Biochemist: The target is the peptidase A2 domain-containing protein from Phellinidium pouzarii, possibly just one domain of it.

Target sequence: MRIPVQVKVYGQTVLSNALIDSGAEGKFIDSKFVTKHRIPVRKLVKPIPVHNVDGTPNQNGTITHYTLRPLLFGNKLTMAFLLVTSLGKEDIILGLPWLKQRNPLINWKEGTISIR

Starting binder: MVKSIKYEMIARLRKKDDGEEVVINLGLDILYEDDGTAIVGYLDEDNDEAYIILDEKTLAKMNLKEILEALLAESNGDLELIDFEDEKEEEEEE

Here is the predicted structure of the unmutated complex.
């Protein structure tokens, strides 16, 4: 399920979509999207290793940076810490931690989310 | 105007219920918005996070101790700040 989102970057907004994925164990933003829009990032105090399903280290996979961004869903503003990593075709993935934090109302038939 | 300020911090905390002391490394971010609000947040080495939103004028009257105490109250009211060391890192978007 993808929902429209505006990412605020220093008084400007960038239109994007967030993939809502309860199977994801984090909140993520794509590294190419960050570079393209010059989104400011901060280095993590402790890098997060990414492992393959079998538990071996992923050679592309240490998360080293994050960003704290205001996210606008329609007219509702919220804040998110987003880990910077490669997401393939997605710009933003909001996983289980975000769902627990926001406990949004989800209309699966209409494909909409209401942020509380 | 500066659009963001970043600090690297080492904070010593005490758990209120048993007095256990812990030392954590954290990053503190201050984001200034065009409407006169500021967002202050931290993310520590254990990926615990918190943020507060306040107006710029209020933030300008606070020192780093007061800011970190406000953030700890938002994250977990079970911890009190003993002391900290910081290194300021200032960034502007061009």
């Amino acid at each position: 399920m993808r929902i429209p989102v505006q990412v605020k970057v220093y008084g400007q907004t960038v239109l994007s979509n967030a993939l809502i994925d309860s199977g994801a164990e984090g909140k993520f933003i794509d590294s190419k999207f960050v570079t393209k829009h010059r989104i400011p990032v901060r280095k993590l105090v402790k890098p997060i290793p990414v492992h393959n399903v079998d538990g071996t280290p992923n050679q592309n996979g240490t998360i080293t940076h994050y960003t704290l961004r205001p996210l606008l869903f329609g007219n509702k503003l919220t804040m998110a810490f987003l880990l910077v990593t490669s997401l393939g075709k997605e710009d933003i993935i909001l996983g289980l931690p975000w769902l627990k934090q926001r406990n949004p109302l989800i209309n699966w038939k209409e494909g909409t989310i209401s942020i509380r | 105007m500066v659009k963001s300020i970043k600090y690297e911090m080492i904070a010593r905390l005490r758990k209120k219920d048993d007095g256990e002391e812990v030392v954590i490394n954290l990053g503190l971010d201050i984001l200034y918005e065009d409407d006169g609000t500021a967002i202050v947040g931290y993310l520590d080495e254990d990926n615990d996070e918190a943020y507060i939103i306040l107006d710029e004028k209020t933030l300008a009257k606070m020192n780093l101790k007061e800011i970190l105490e406000a953030l700890l109250a938002e994250s977990n009211g079970d911890l009190e700040l003993i002391d900290f060391e910081d290194e300021k890192e200032e960034e502007e978007e061009e």

Structural biologist: Every structure and every change in binding here is a prediction, not a measurement.

Biochemist: What happens with Tyr7→Glu and Glu33→Tyr in the binder?

Structural biologist: Tyr7, on strand 1, has no lasting contact with the target, while Glu33, on strand 2, forms a salt bridge with target Lys8. The pair is predicted to impair binding severely, leaving no reliable placement for the binder. Losing the charge pair may contribute, but the swaps cannot be judged separately.

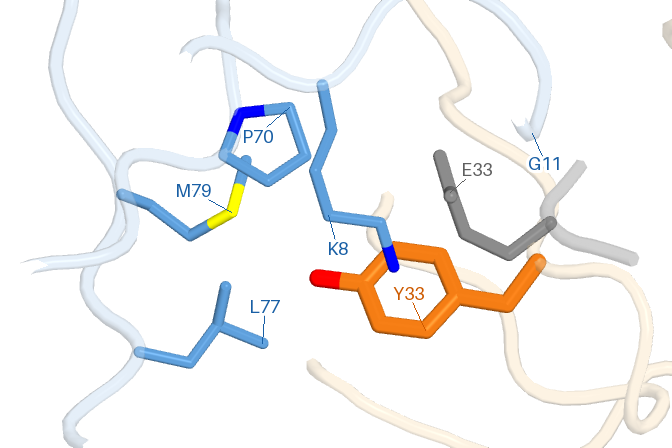
Glu33→Tyr overlaid on the earlier pose near target Lys8, Pro70 and Met79, with the old side chain gray, the new one orange and target residues blue. In every panel, a dashed line is a polar contact in that particular model; only those that persist from model to model count as bonds in the text.

Biochemist: How about Gly27→Trp with Glu91→Leu?

Structural biologist: Gly27, on strand 2, grazes target Val45, and Glu91, on strand 5, has no regular partner. The predicted effect is strongly negative, and the binding arrangement becomes uncertain. Tryptophan may be too bulky for the space beside glycine, though the other swap could also matter.

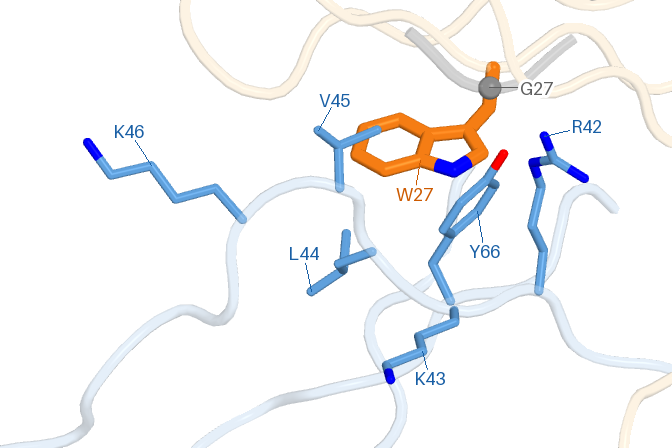
Gly27→Trp overlaid on the earlier pose, beside target Lys43, Leu44, Val45 and Tyr66.

Biochemist: And Tyr7→Phe with Asn25→His?

Structural biologist: Tyr7 makes no consistent contact, and Asn25, on strand 2, only brushes target Val45. Predicted binding is essentially unchanged, so the starting design remains the running best. Binder His25 rests against that valine, apparently to little benefit, and Phe7 finds no steady partner.

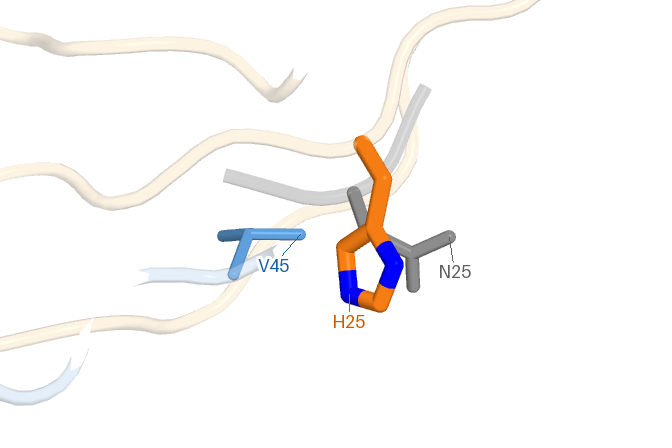
Asn25→His next to target Val45.

Biochemist: What do Leu26→Phe and Leu43→Phe do together?

Structural biologist: Leu26, on strand 2, hardly reaches target Val45, whereas Leu43, on strand 3, sits against target Tyr66 and Phe81. The modelled interface deteriorates sharply, with no dependable pose. Both swaps preserve hydrophobicity, so the size or shape of either ring may be the trouble.

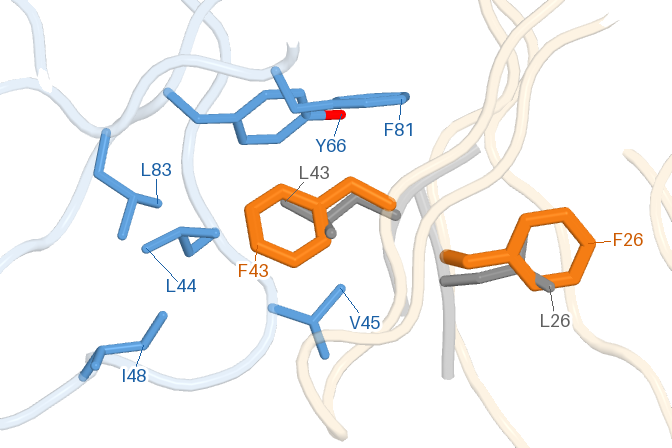
Leu43→Phe and Leu26→Phe with target Val45, Tyr66 and Phe81.

Biochemist: Suppose the swaps are Leu43→Ala and Glu93→Ser.

Structural biologist: Leu43 meets those two target aromatics, and Glu93, on strand 5, lies against target Tyr10. This variant is predicted to impair binding greatly, and its position on the target is unresolved. Alanine is plausibly too short to cover the aromatic patch, but two contact sites change at once.

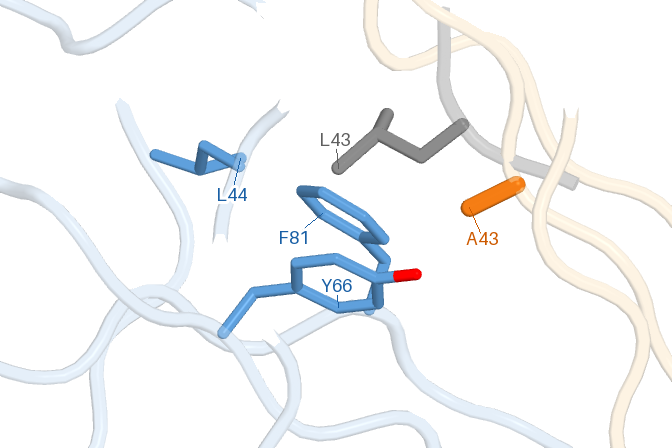
Leu43→Ala facing target Leu44, Tyr66 and Phe81.

Biochemist: What about Ala50→Met alone?

Structural biologist: Ala50, on strand 4, has only a glancing contact with target Phe81. The predicted effect is large and negative, and no trustworthy pose emerges. So faint a contact does not explain this; perhaps methionine disturbs the binder's own packing.

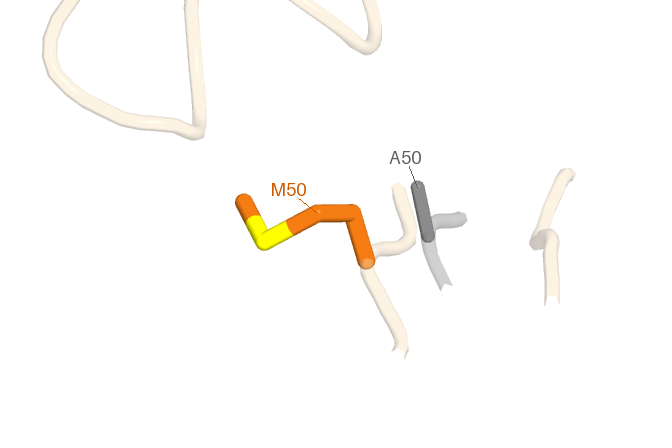
Ala50→Met, with no target residue close enough to be drawn.

Biochemist: How does Leu31→Phe with Glu49→Thr fare?

Structural biologist: Leu31, on strand 2, touches target Leu68. Glu49, on strand 4, makes a salt bridge to target Lys27, a hydrogen bond to target Gln101 and contact with target Phe81. The modelled interface deteriorates badly, and the binder cannot be placed with confidence. Threonine lacks glutamate's charge and reach, a likely cost, although the added ring could also crowd its neighbours.

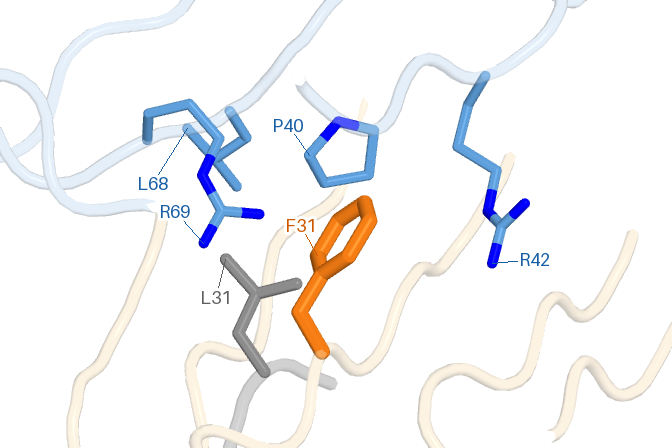
Leu31→Phe near target Pro40, Arg42, Leu68 and Arg69.

Biochemist: And Glu49→Lys by itself?

Structural biologist: This replaces the same partner of target Lys27, Phe81 and Gln101. It is predicted to impair binding severely, again without a settled pose. A positive charge facing target Lys27 would turn attraction into repulsion, which suggests that the acid matters here.

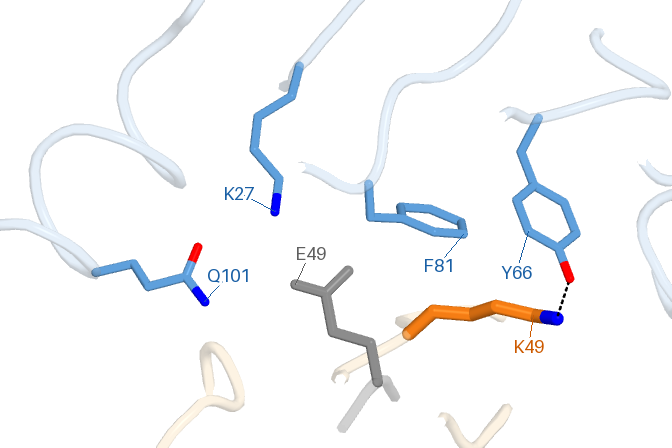
Glu49→Lys with target Lys27, Phe81 and Gln101.

Biochemist: What comes of Leu26→Met and Glu45→Asp?

Structural biologist: Leu26 skims target Val45, and Glu45, in a binder loop, lightly touches target Val45 and Lys46. The predicted effect is negative, and the pose is uncertain. Both swaps are conservative, and those marginal contacts offer no clear explanation.

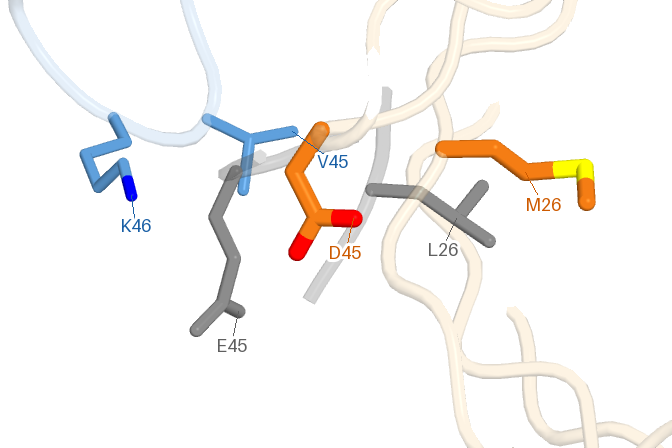
Glu45→Asp and Leu26→Met near target Val45 and Lys46.

Biochemist: What does Lys6→Tyr do?

Structural biologist: Lys6, on strand 1, lies alongside target Arg42. The swap is predicted to improve binding, and this variant becomes the running best. Tyr6 keeps that contact and hydrogen-bonds to the backbone of target Lys43, while binder Glu91 gains a hydrogen bond to target Tyr10. A neutral aromatic ring probably suits the arginine better than another positive charge does.

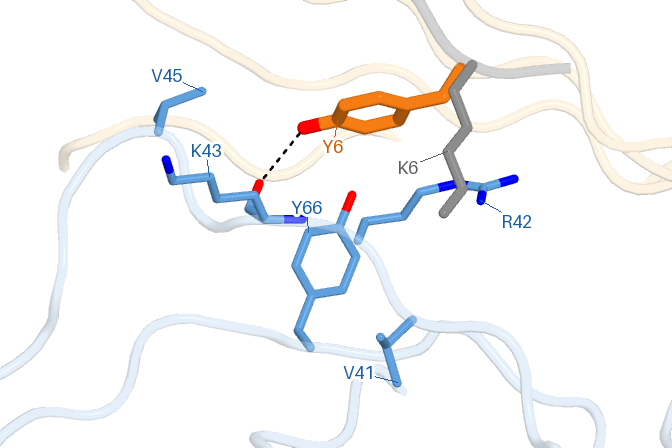
Lys6→Tyr beside target Arg42 and Lys43.

Biochemist: From there, what about Tyr6→Glu?

Structural biologist: Tyr6 engages target Arg42 and the Lys43 backbone, and on replacing it the modelled interface deteriorates markedly. Glu6 still touches the arginine, but forms neither the backbone bond nor a salt bridge. Binder Glu49 also loses its hydrogen bond to target Gln101. Tyrosine's ring and reach seem more useful here than an opposite charge.

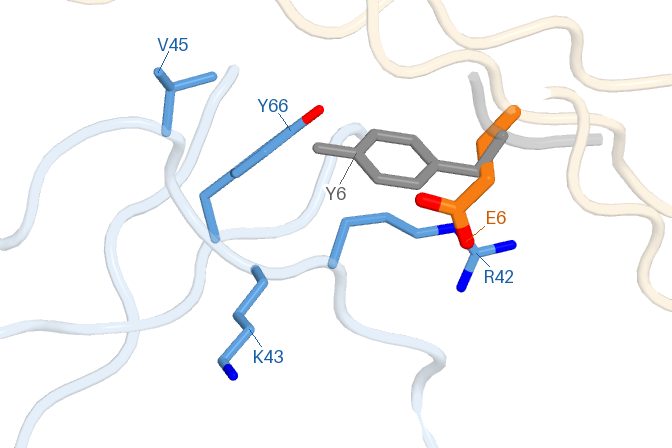
Tyr6→Glu beside target Arg42 and Lys43.

Biochemist: How do Gly27→Asn and Asn47→Met compare with the running best?

Structural biologist: Gly27 is only just in contact with target Val45 and Tyr66, as is Asn47, on strand 4, with target Ile48. The predicted effect is positive, so both swaps join Tyr6 in the running best. Asn27 hydrogen-bonds to the backbone of target Lys43 and Val45 and nestles against target Leu44 and Tyr66. Met47 reaches target Ile48 and Leu83. Elsewhere, binder Glu89 replaces Asp29 as the salt-bridge partner of target Arg42, and binder Tyr6 loses its backbone bond. An amide suits exposed backbone and methionine suits a greasy patch, so either swap or both could be responsible.

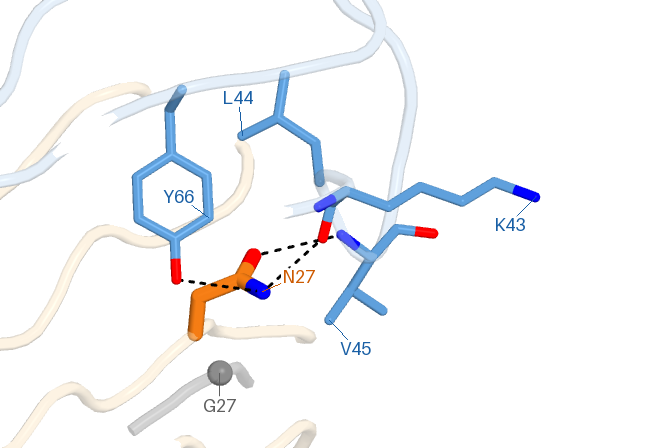
Gly27→Asn with target Lys43, Leu44, Val45 and Tyr66.

Biochemist: What follows from Glu8→Phe with Asn25→Asp?

Structural biologist: Glu8, on strand 1, now rests on target Val45, and Asn25 on target Val45 and Lys46. The predicted effect is about neutral, and neither swap is kept. Both new residues touch the valine, but Asp25 lacks the lysine contact. Binder Asn27 and Asp29 gain polar links to target Arg42, while Asn27 loses contact with target Leu44 and its bond to the Val45 backbone. The gains and losses may cancel.

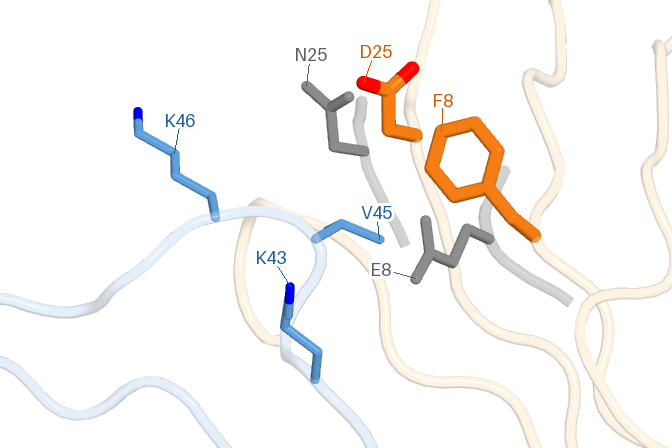
Asn25→Asp and Glu8→Phe near target Lys43, Val45 and Lys46.

Biochemist: And Met47→Phe?

Structural biologist: Met47 spans target Ile48 and Leu83. The swap is predicted to impair binding. Phe47 retains only the isoleucine contact, although binder Glu49 hydrogen-bonds to target Gln101. A flexible chain probably fits across this patch better than a rigid ring.

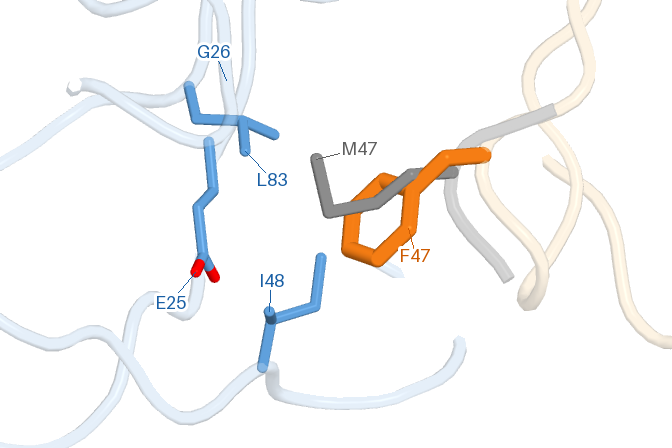
Met47→Phe with target Glu25, Ile48 and Leu83.

Biochemist: What about Ile39→Leu together with Leu43→Ile?

Structural biologist: Both sit on strand 3, Ile39 against target Met79 and Leu43 against target Tyr66 and Phe81. The modelled interface improves, making this the running best. Leu39 touches target Pro70 as well as Met79, while Ile43 keeps only target Phe81. Binder Leu31 also reaches target Pro70, and binder Tyr51 gains contact with target Leu68 and a hydrogen bond to target Lys27. Altered branching may let the sheet settle more snugly, though neither swap can be credited alone.

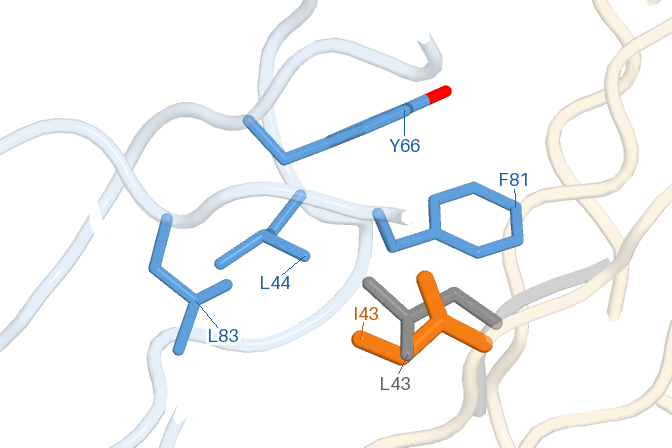
Leu43→Ile among target Leu44, Tyr66, Phe81 and Leu83.

Biochemist: How does Val2→Glu with Glu8→Phe turn out?

Structural biologist: Val2, on strand 1, leans on target Tyr10, and Glu8 on target Val45. The predicted effect is strongly negative. Both contacts survive, and Glu2 even adds a salt bridge to target Arg69. However, binder Asn27 loses a hydrogen bond to target Tyr66, and binder Asp29 and Leu31 part from target Leu68 and Pro70, respectively. The new charge pair might pull strand 2 out of position, since Phe8 also appears in a neutral variant, but neither swap is isolated.

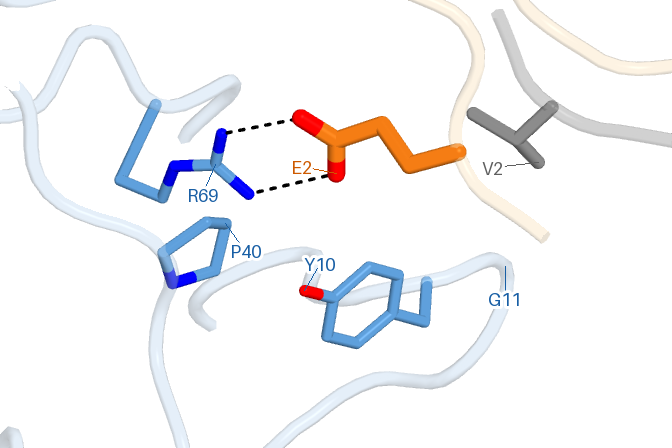
Val2→Glu near target Tyr10 and Arg69.

Biochemist: What happens with Leu26→Ala?

Structural biologist: Leu26 still only grazes target Val45. The swap is predicted to impair binding greatly. Ala26 grazes the same residue, so the contacts do not account for it. Leucine may instead support the binder's fold.

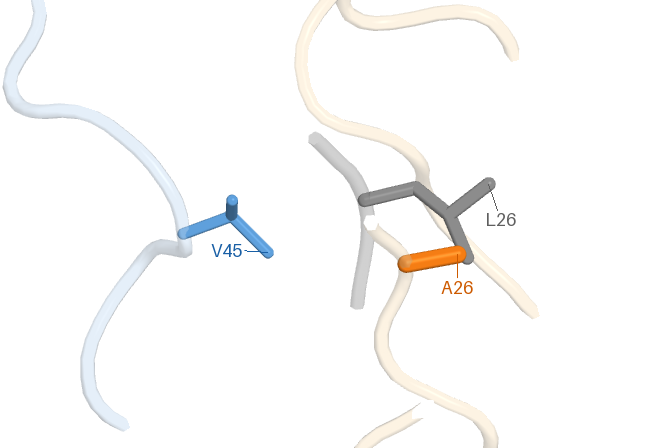
Leu26→Ala next to target Val45.

Biochemist: And Asn25→Asp with Gly41→Ala?

Structural biologist: Asn25 lies against target Val45 and Lys46, while Gly41, on strand 3, scarcely meets target Leu68 and Phe81. The modelled interface deteriorates steeply. Asp25 keeps both contacts and Ala41 presses on target Phe81, but binder Tyr51 loses its hydrogen bond to target Lys27 and its contacts with target Leu68 and Ala80. The added methyl may displace that tyrosine, although a contribution from Asp25 cannot be excluded.

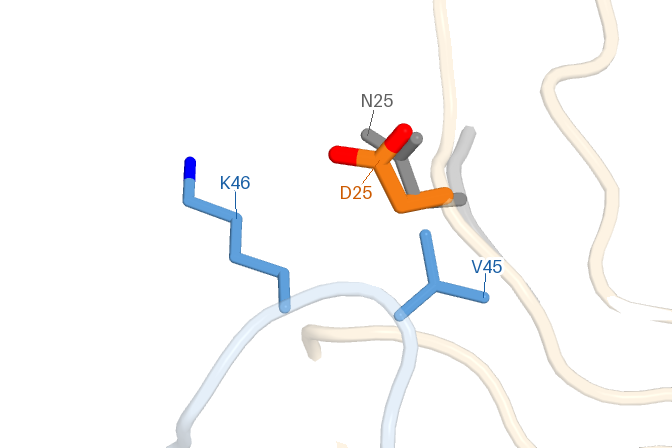
Asn25→Asp beside target Val45 and Lys46.

Biochemist: Which design is best overall?

Structural biologist: The one carrying Lys6→Tyr, Gly27→Asn, Ile39→Leu, Leu43→Ile and Asn47→Met. Together these are predicted to improve binding greatly over the start, with a confidently modelled interface.

Final binder: MVKSIYYEMIARLRKKDDGEEVVINLNLDILYEDDGTALVGYIDEDMDEAYIILDEKTLAKMNLKEILEALLAESNGDLELIDFEDEKEEEEEE

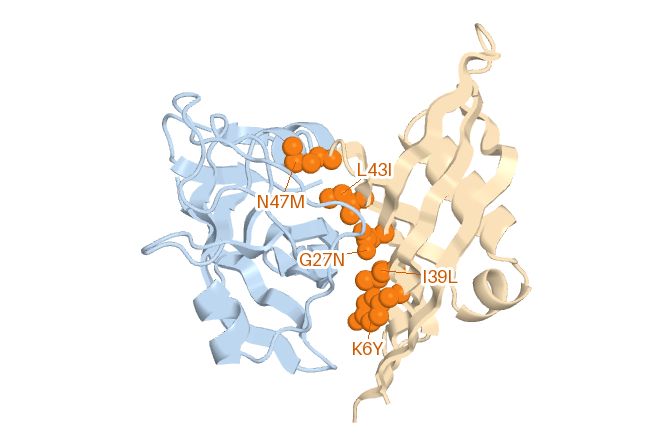
The final complex, with the target pale blue, the binder pale orange and side chains that differ from the start as orange spheres.

Biochemist: So what does this target want from a binder?

Structural biologist: The predictions favor a sheet with closely fitted hydrophobic side chains: binder Leu31 and Leu39 over target Leu68, Pro70 and Met79, binder Ile43 on target Phe81, and a flexible Met47 across target Ile48 and Leu83. They also favor tyrosine at binder position 6 against target Arg42, and a small amide at position 27 bonding to the target's loop backbone. Binder Tyr51 contacts the region around target Phe81 and hydrogen-bonds to target Lys27. Acids at binder positions 33, 45, 49 and 89 pair with target Lys8, Lys46, Lys27 and Arg42, respectively, while binder Val2, Glu91 and Glu93 gather around target Tyr10.

In the binder, the predictions argue against lysine at 49, glutamate at 6, phenylalanine at 47, methionine at 50 and alanine at 26. Less certainly, because the swaps come in pairs, they disfavor tryptophan at 27, alanine or phenylalanine at 43, alanine at 41 and glutamate at 2. They favor preserving binder Leu26 and Ala50 despite their faint contacts, and judging any new salt bridge by what happens to the rest of the interface.